Side-chain changes in a minibinder against an Hsp90 activator homologue

A loop phenylalanine on the target, surrounded by five binder side chains in the starting model, was the landmark of this site. The target was the Activator of Hsp90 ATPase homologue 1/2-like C-terminal domain-containing protein from Archangiaceae, and the binder had 84 residues. All structures and outcomes here are computed predictions, untested by experiment.

Target sequence: MTQASIGMGVARVEVEVTISAPRERVWRALVEEAGQWWPKDFYVGREPKGFVIEARPGGRVFEDWGGDAGALWYTVLVVEPPAVLEMAGHLTPAFGGPATTTVRLTLKEQGGETVVRVEDAVFGRVDENTSPRLREGWRTLMGSGGLKGHVEKKAP

Starting binder: MSPLAKYYLTPARITTEDGKEAVVFLEPDGWAKIRVDDEYYNYDLTEEELELLEELRARAMRGQAELSEEERKRLEEIIKKAQQ

Predicted starting complex, target first:
């Protein structure tokens, strides 16, 4: 009998998105308005009630399904408003793990715009598709279908 | 969690016969979330349908996302049932 093995490794990505708004507005949208822009494709709950970011050390980043139900996406590690959000999360086997991820989002003002940079490192079950999929995922979350589209739709 | 979960949960993406983009997500507790263009449908899978989606997900995880004609037709049937 042969014993199956799981490939273990590290995948890292960096994504940048430029949003046509001041950094304070982008920060508020990121941490206070996530339920308005978190794309439904990324929700894992059947009937999600919202998506919440508790922007403080030890805060939760999670889908609210009502009552005691929900899905924890991340625990917040570092917050330096309006510039830095670091957080850590886990993928269980039910979601394609086991894996652990650490994410650093930074906001830098550049002229009248904000550059949002995402650095994500995943340790655990990874393969050659992990980095391109993770990059595509963050581009979607931060881009026109997510944060960027939300902020720029409401820009004066 | 992680944006990677979406890709693990996505056994299939097809263009339907009437030209719409459909994305099928197999959620961990055995139901499907199906997006057709911009509309979303929750669909309770039969055992046979669940087995199909689990196989397609395993294949997609190996980078083998091609669908046979029969698999495509079965996915189209699931999508149509979800819209009803």
């Amino acid at each position: 009998m042969t014993q199956a093995s799981i490939g273990m490794g590290v995948a890292r990505v960096e994504v940048e998105v430029t949003i046509s708004a001041p950094r304070e507005r982008v920060w508020r949208a990121l941490v206070e308005e996530a339920g308005q822009w978190w794309p439904k494709d990324f929700y894992v709950g059947r009937e999600p009630k919202g998506f919440v970011i508790e922007a403080r050390p030890g805060g939760r980043v999670f889908e609210d399904w009502g009552g005691d139900a929900g899905a924890l996406w991340y625990t917040v590690l570092v917050v330096e408003p309006p510039a830095v959000l670091e957080m850590a999360g886990h993928l269980t086997p039910a979601f394609g793990g086991p894996a652990t991820t650490t994410v650093r989002l930074t906001l830098k003002e550049q002229g009248g715009e904000t550059v949002v940079r995402v650095e994500d490192a995943v340790f655990g079950r990874v393969d050659e598709n992990t980095s391109p999929r993770l990059r595509e995922g963050w581009r979607t979350l931060m881009g026109s279908g997510g944060l960027k589209g939300h902020v720029e739709k409401k820009a004066p | 969690m992680s944006p990677l979960a979406k890709y693990y949960l996505t056994p299939a993406r097809i263009t339907t016969e009437d030209g719409k983009e459909a994305v099928v997500f197999l959620e961990p507790d055995g139901w499907a979330k199906i997006r057709v263009d911009d509309e979303y449908y929750n669909y309770d899978l039969t055992e046979e349908e669940l087995e199909l989606l689990e196989e397609l997900r395993a294949r997609a995880m190996r980078g083998q996302a091609e669908l046979s004609e029969e698999e495509r037709k079965r996915l189209e049937e699931i999508i149509k049932k979800a819209q009803q």

Every change was made in the binder, on the running best, which at first was the starting design.

Variant 1. A5F+W31E changed a first-helix alanine resting on that phenylalanine, target F95, and a strand tryptophan lying against target G45 and R46. The variant was far inferior by the score. It could not be placed reliably on the target, so no contacts explained the loss.

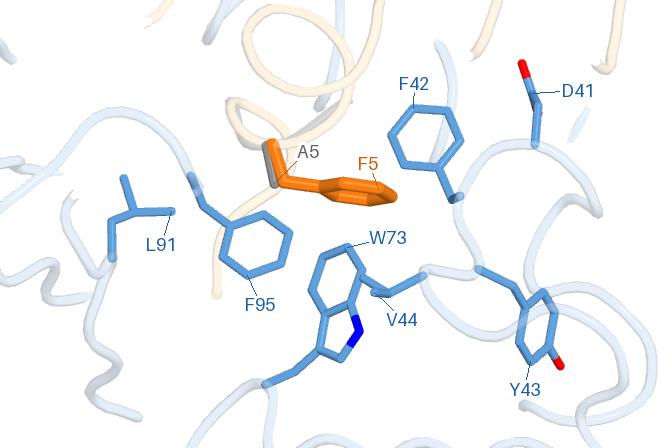
A5F near target V44, W73 and F95, with the old side chain gray, the new one orange and target residues blue. Throughout, dashed lines are the polar contacts of just the one model drawn; the description keeps to bonds found in a majority of the models.

Variant 2. In P3E+M61F, the proline had nestled among target F42, L134, G137, W138 and L141, while the methionine grazed target D127, N129 and R133. The pair was predicted to weaken binding. Binder F61 reached target G96, and E3 hydrogen-bonded to target W138 but left L134 and L141. Placing a carboxylate in a greasy pocket near acidic target D120 was probably costly.

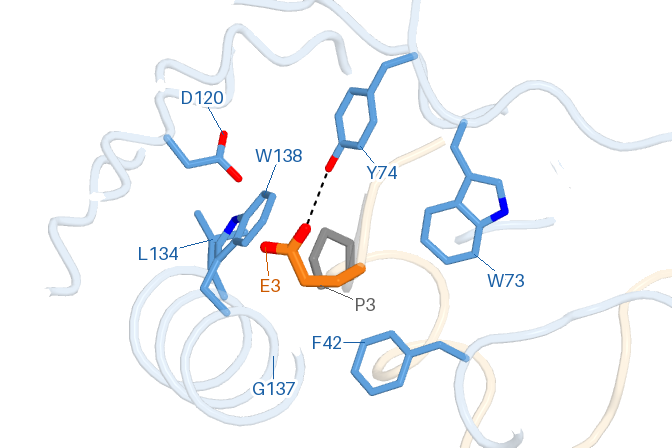
P3E among target F42, D120, L134 and W138.

Variant 3. L4M+Y40F replaced a helix leucine touching target L91, V122, T130, R133 and L134, and a strand tyrosine hydrogen-bonded to target D41. Predicted binding weakened greatly. M4 no longer reached target L91 or V122, F40 lacked the bonding hydroxyl, and binder M1 lost its backbone bond to target W73. Either conservative change could have been responsible.

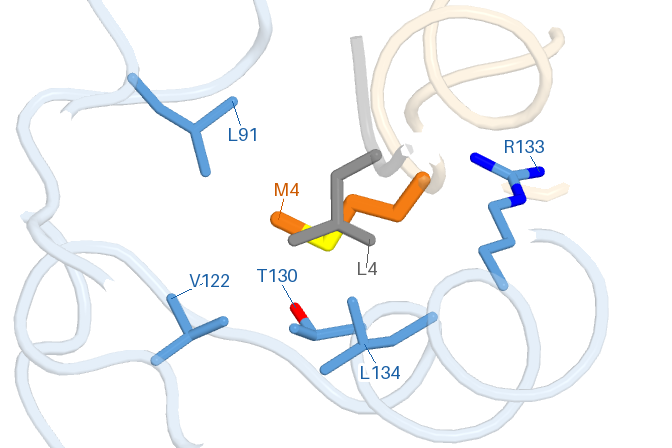
L4M with target L91, V122 and L134.

Variant 4. W31E+A60K altered the tryptophan on target G45 and R46 and a second-helix alanine whose backbone bonded to target R133. By the score, this was far inferior, and no dependable binding arrangement emerged. W31E, shared with variant 1, was a suspect but had not been isolated.

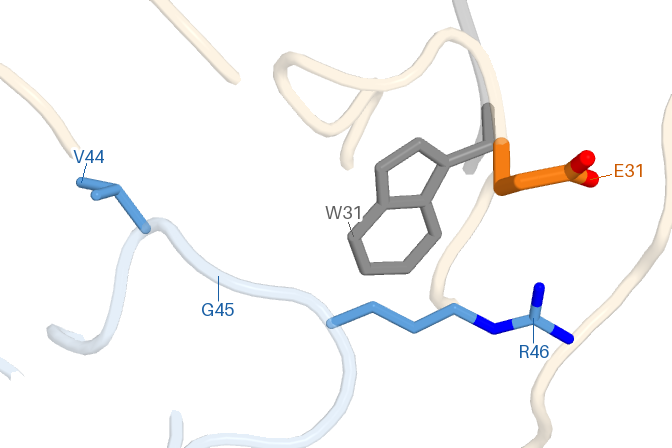
W31E beside target V44, G45 and R46.

Variant 5. Y7S+G63N changed a helix tyrosine that lay along target R133, E136 and G137, bonding to the G137 backbone, and a loop glycine that skimmed target N129. The variant was superior by the score and became the running best. S7 kept only the R133 contact, while N63 and the binder's M61 backbone each hydrogen-bonded to target N129 and R133. This polar network may have outweighed the lost ring contacts.

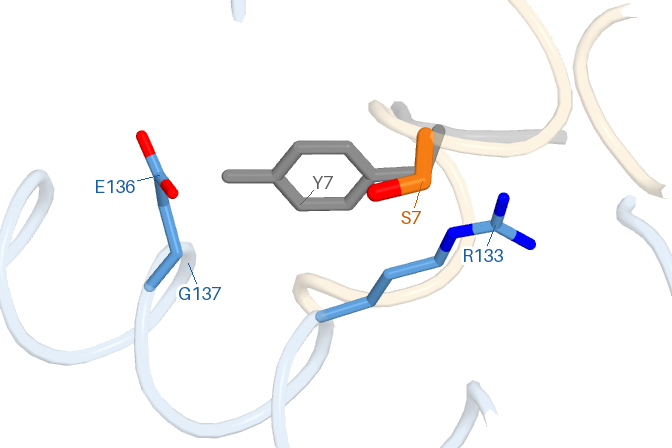
Y7S next to target R133, E136 and G137.

Variant 6. F25H+K33L involved two strand residues: F25 touched target D41, and K33 bonded to the backbone of target K40, D41 and Y43. Binding was predicted to weaken sharply. H25 gained a hydrogen bond to D41, but L33 hardly reached K40. Leucine cannot donate to backbone carbonyls as lysine's ammonium group does, which probably mattered.

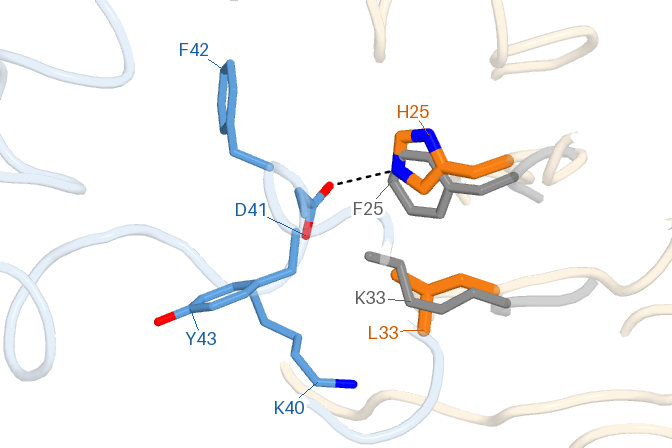
K33L and F25H facing target K40, D41 and Y43.

Variant 7. A5D+E27N replaced the alanine on target F95 and a loop glutamate at the edge of target Y43 and V44. The score was essentially unchanged, and the running best stayed. D5 still touched F95, and N27 bonded to the V44 backbone, perhaps offsetting the lost bond between binder M1 and target W73.

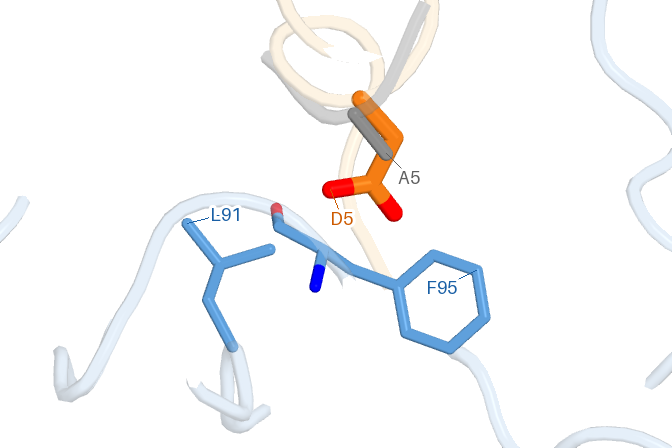
A5D near target L91 and F95.

Variant 8. A5E+A60P changed the same alanine on target F95 and the one whose backbone bonded to target R133. This proved far inferior by the score. E5 retained F95, but P60 made no lasting contact. Since an acid had been tolerated at position 5, proline distorting the second helix was the likelier cause.

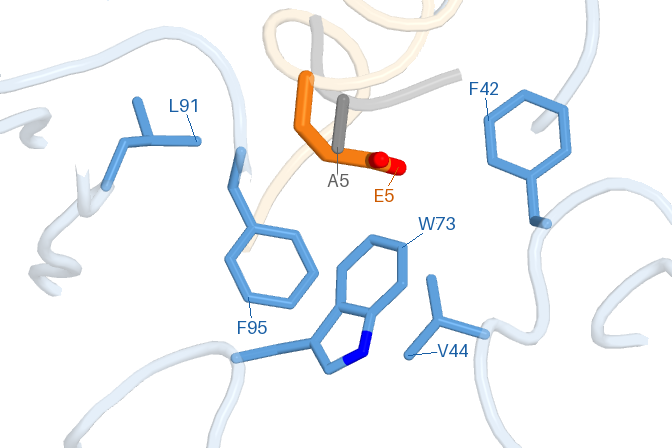
A5E with target W73, L91 and F95.

Variant 9. E27Q+L67H altered two loop residues, the glutamate grazing target Y43 and V44 and a leucine with no persistent target contact. The pair was predicted to strengthen binding and was carried forward. Neither new residue added contacts. Binder P3 regained target F42, lost in variant 5, and binder K6 gave up its salt bridge to target D41, leaving the gain without a clear explanation.

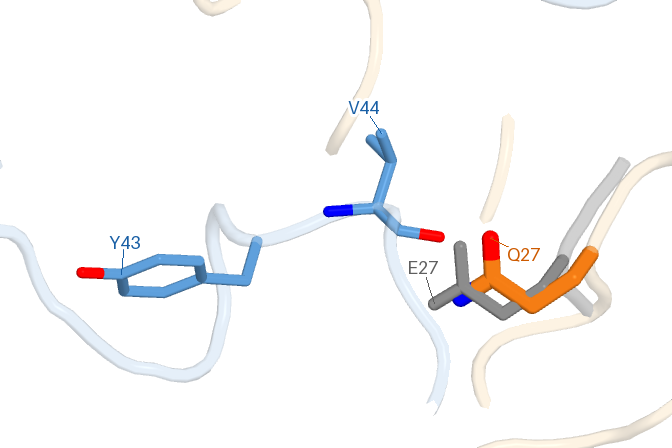
E27Q beside target Y43 and V44.

Variant 10. Q27M+R35G exchanged the glutamine skirting target Y43 and V44 and a strand arginine salt-bridged to target D41. It scored about level with the running best and was not kept. M27 settled against V44, while G35 lost touch with the target. Either the bridge was dispensable or the new packing compensated.

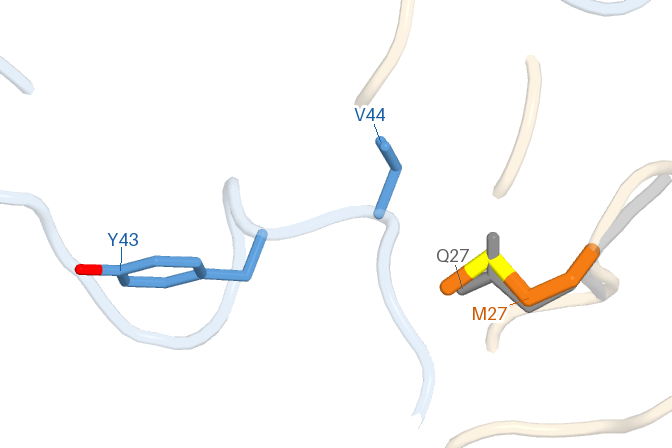
Q27M beside target Y43 and V44.

Variant 11. In L9A+P11V+A65T, only the first-helix leucine had a consistent target partner, F95. The trio was superior by the score and became the running best. None of the new residues held a target contact, so the interface did not explain the gain, though an effect on the binder's own fold was possible.

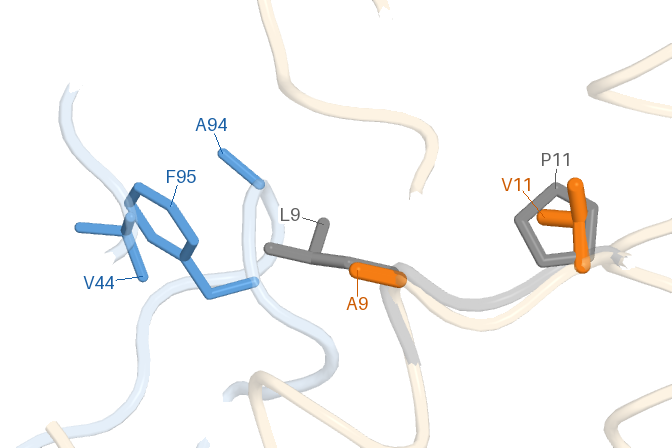
L9A and P11V with target V44, A94 and F95.

Variant 12. F25Y+K33F changed the phenylalanine on target D41 and the lysine bonded to the backbone of target K40, D41 and Y43. The result was inferior by the score. Y25 hydrogen-bonded to D41 as binder Y40 ceased to, and F33 merely leaned on target K40. As in variant 6, a new bond from position 25 apparently could not replace the lysine's.

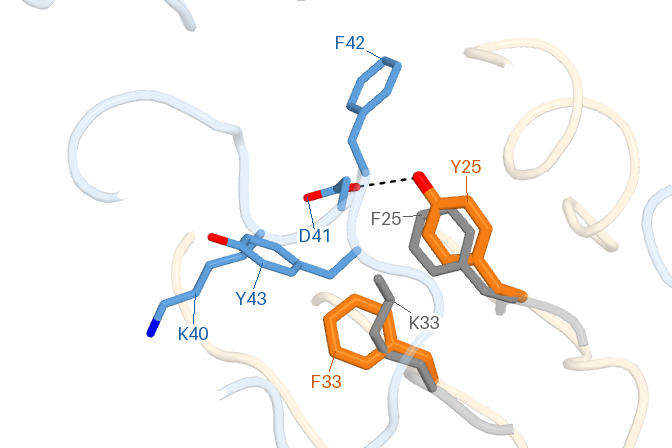
K33F and F25Y facing target K40, D41 and Y43.

Variant 13. S7F+N63A replaced the serine touching target R133 and the asparagine bonded to target N129 and R133. Predicted binding stayed about the same, as the running best was neither beaten nor replaced. F7 spread over target R133, E136 and G137, while A63 lost the hydrogen bonds. Added packing may have balanced the polar loss.

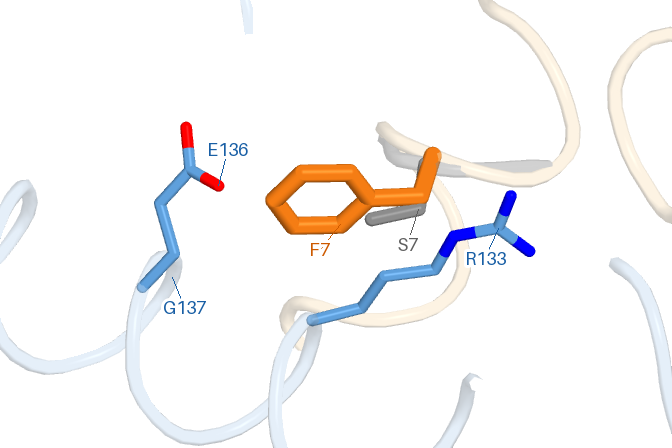
S7F along target R133, E136 and G137.

Variant 14. A5G+K33Y altered the alanine against target F95 and the lysine bonded to the target backbone around D41. The changes were predicted to weaken binding greatly. G5 and Y33 made only glancing contacts, and binder M1, P3 and L4 each lost an interaction. Losing the lysine probably hurt again, and glycine may have loosened the first helix.

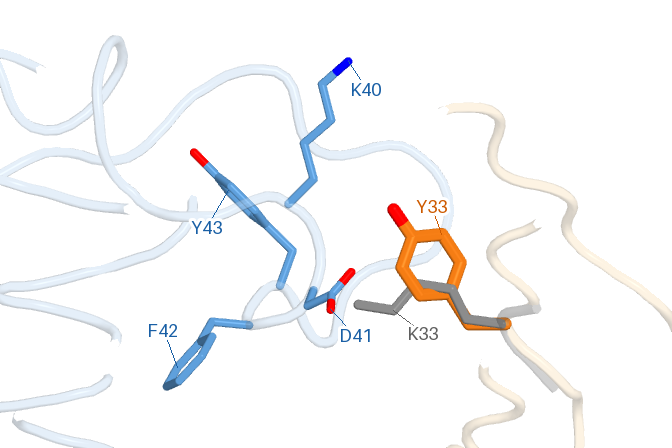
K33Y near target K40, D41 and Y43.

Variant 15. A5F+K6W+W31E changed the alanine on target F95, a helix lysine on target D41 and F42, and the tryptophan on target G45 and R46. By the score it was inferior. F5 added target V44 and W73, and W6 bonded to D41 and reached target E136 and G137, but E31 scarcely met R46. The added contacts may not have repaid the loss of W31's broad ring.

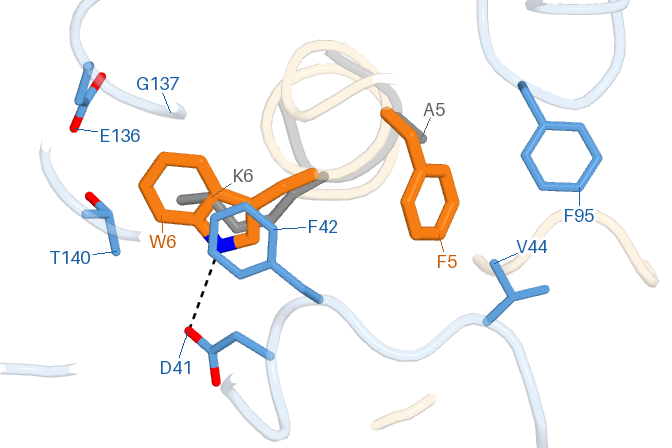
K6W and A5F among target D41, F42, V44 and F95.

Variant 16. M1T+S2W altered the binder's N-terminus. M1 lay against target V44, W73 and F95 and paired its backbone with target W73 and H90, while S2 brushed target W73, Y74, L91 and L134. Binding was predicted to weaken. W2 met target W38, F42, W73 and Y74, but T1 touched only target T101, suggesting that the terminus had shifted out of its backbone pairing.

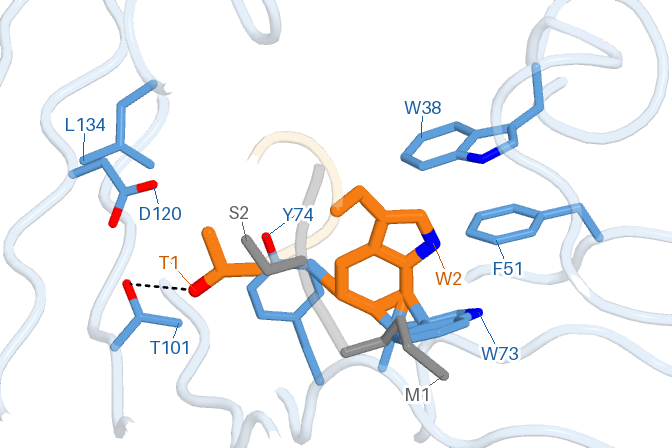
M1T and S2W near target W38, W73, Y74 and T101, with the old binder laid onto the new pose.

The overall best was variant 11, carrying Y7S+L9A+P11V+E27Q+G63N+A65T+L67H. It was far superior to the start by the score, and its interface was predicted with confidence.

Final binder: MSPLAKSYATVARITTEDGKEAVVFLQPDGWAKIRVDDEYYNYDLTEEELELLEELRARAMRNQTEHSEEERKRLEEIIKKAQQ

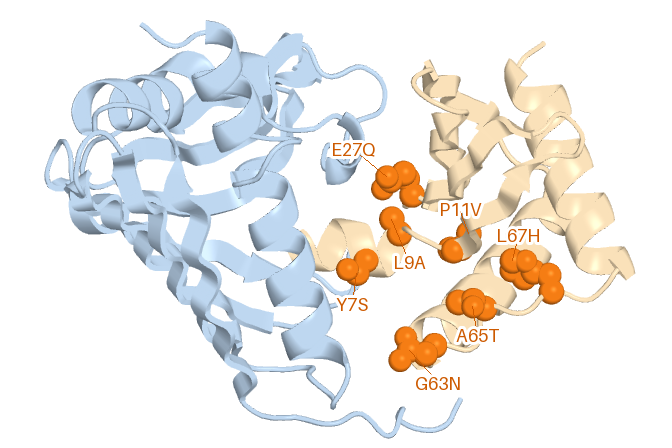
The whole final complex, with the target pale blue, the binder pale orange and side chains that differ from the start as orange spheres.

Because changes always came in groups, the lessons for single positions are inferences. The predictions favored a snug, nonpolar binder N-terminus: M1 pairing its backbone with target W73 and H90, P3 and L4 filling the hydrophobic patch around target L134, and A5, Y8 and P28 surrounding target F95. On the binder's sheet, they favored K33 bonding to the target backbone, Y40 offering a hydroxyl to target D41, and aromatic W31 over target G45 and R46. Hydrogen bonds from binder positions 60, 61 and 63 suited target N129 and R133, although alanine at 63 scored similarly when paired with phenylalanine at 7.

Binder position 27 accepted varied side chains, and salt bridges to target D41 appeared less important. The predictions disfavored variants that put an acid at binder position 3 or 31, placed proline at 60, replaced K33 with a nonpolar or aromatic residue, or reshaped the side chains at positions 1, 2 and 4.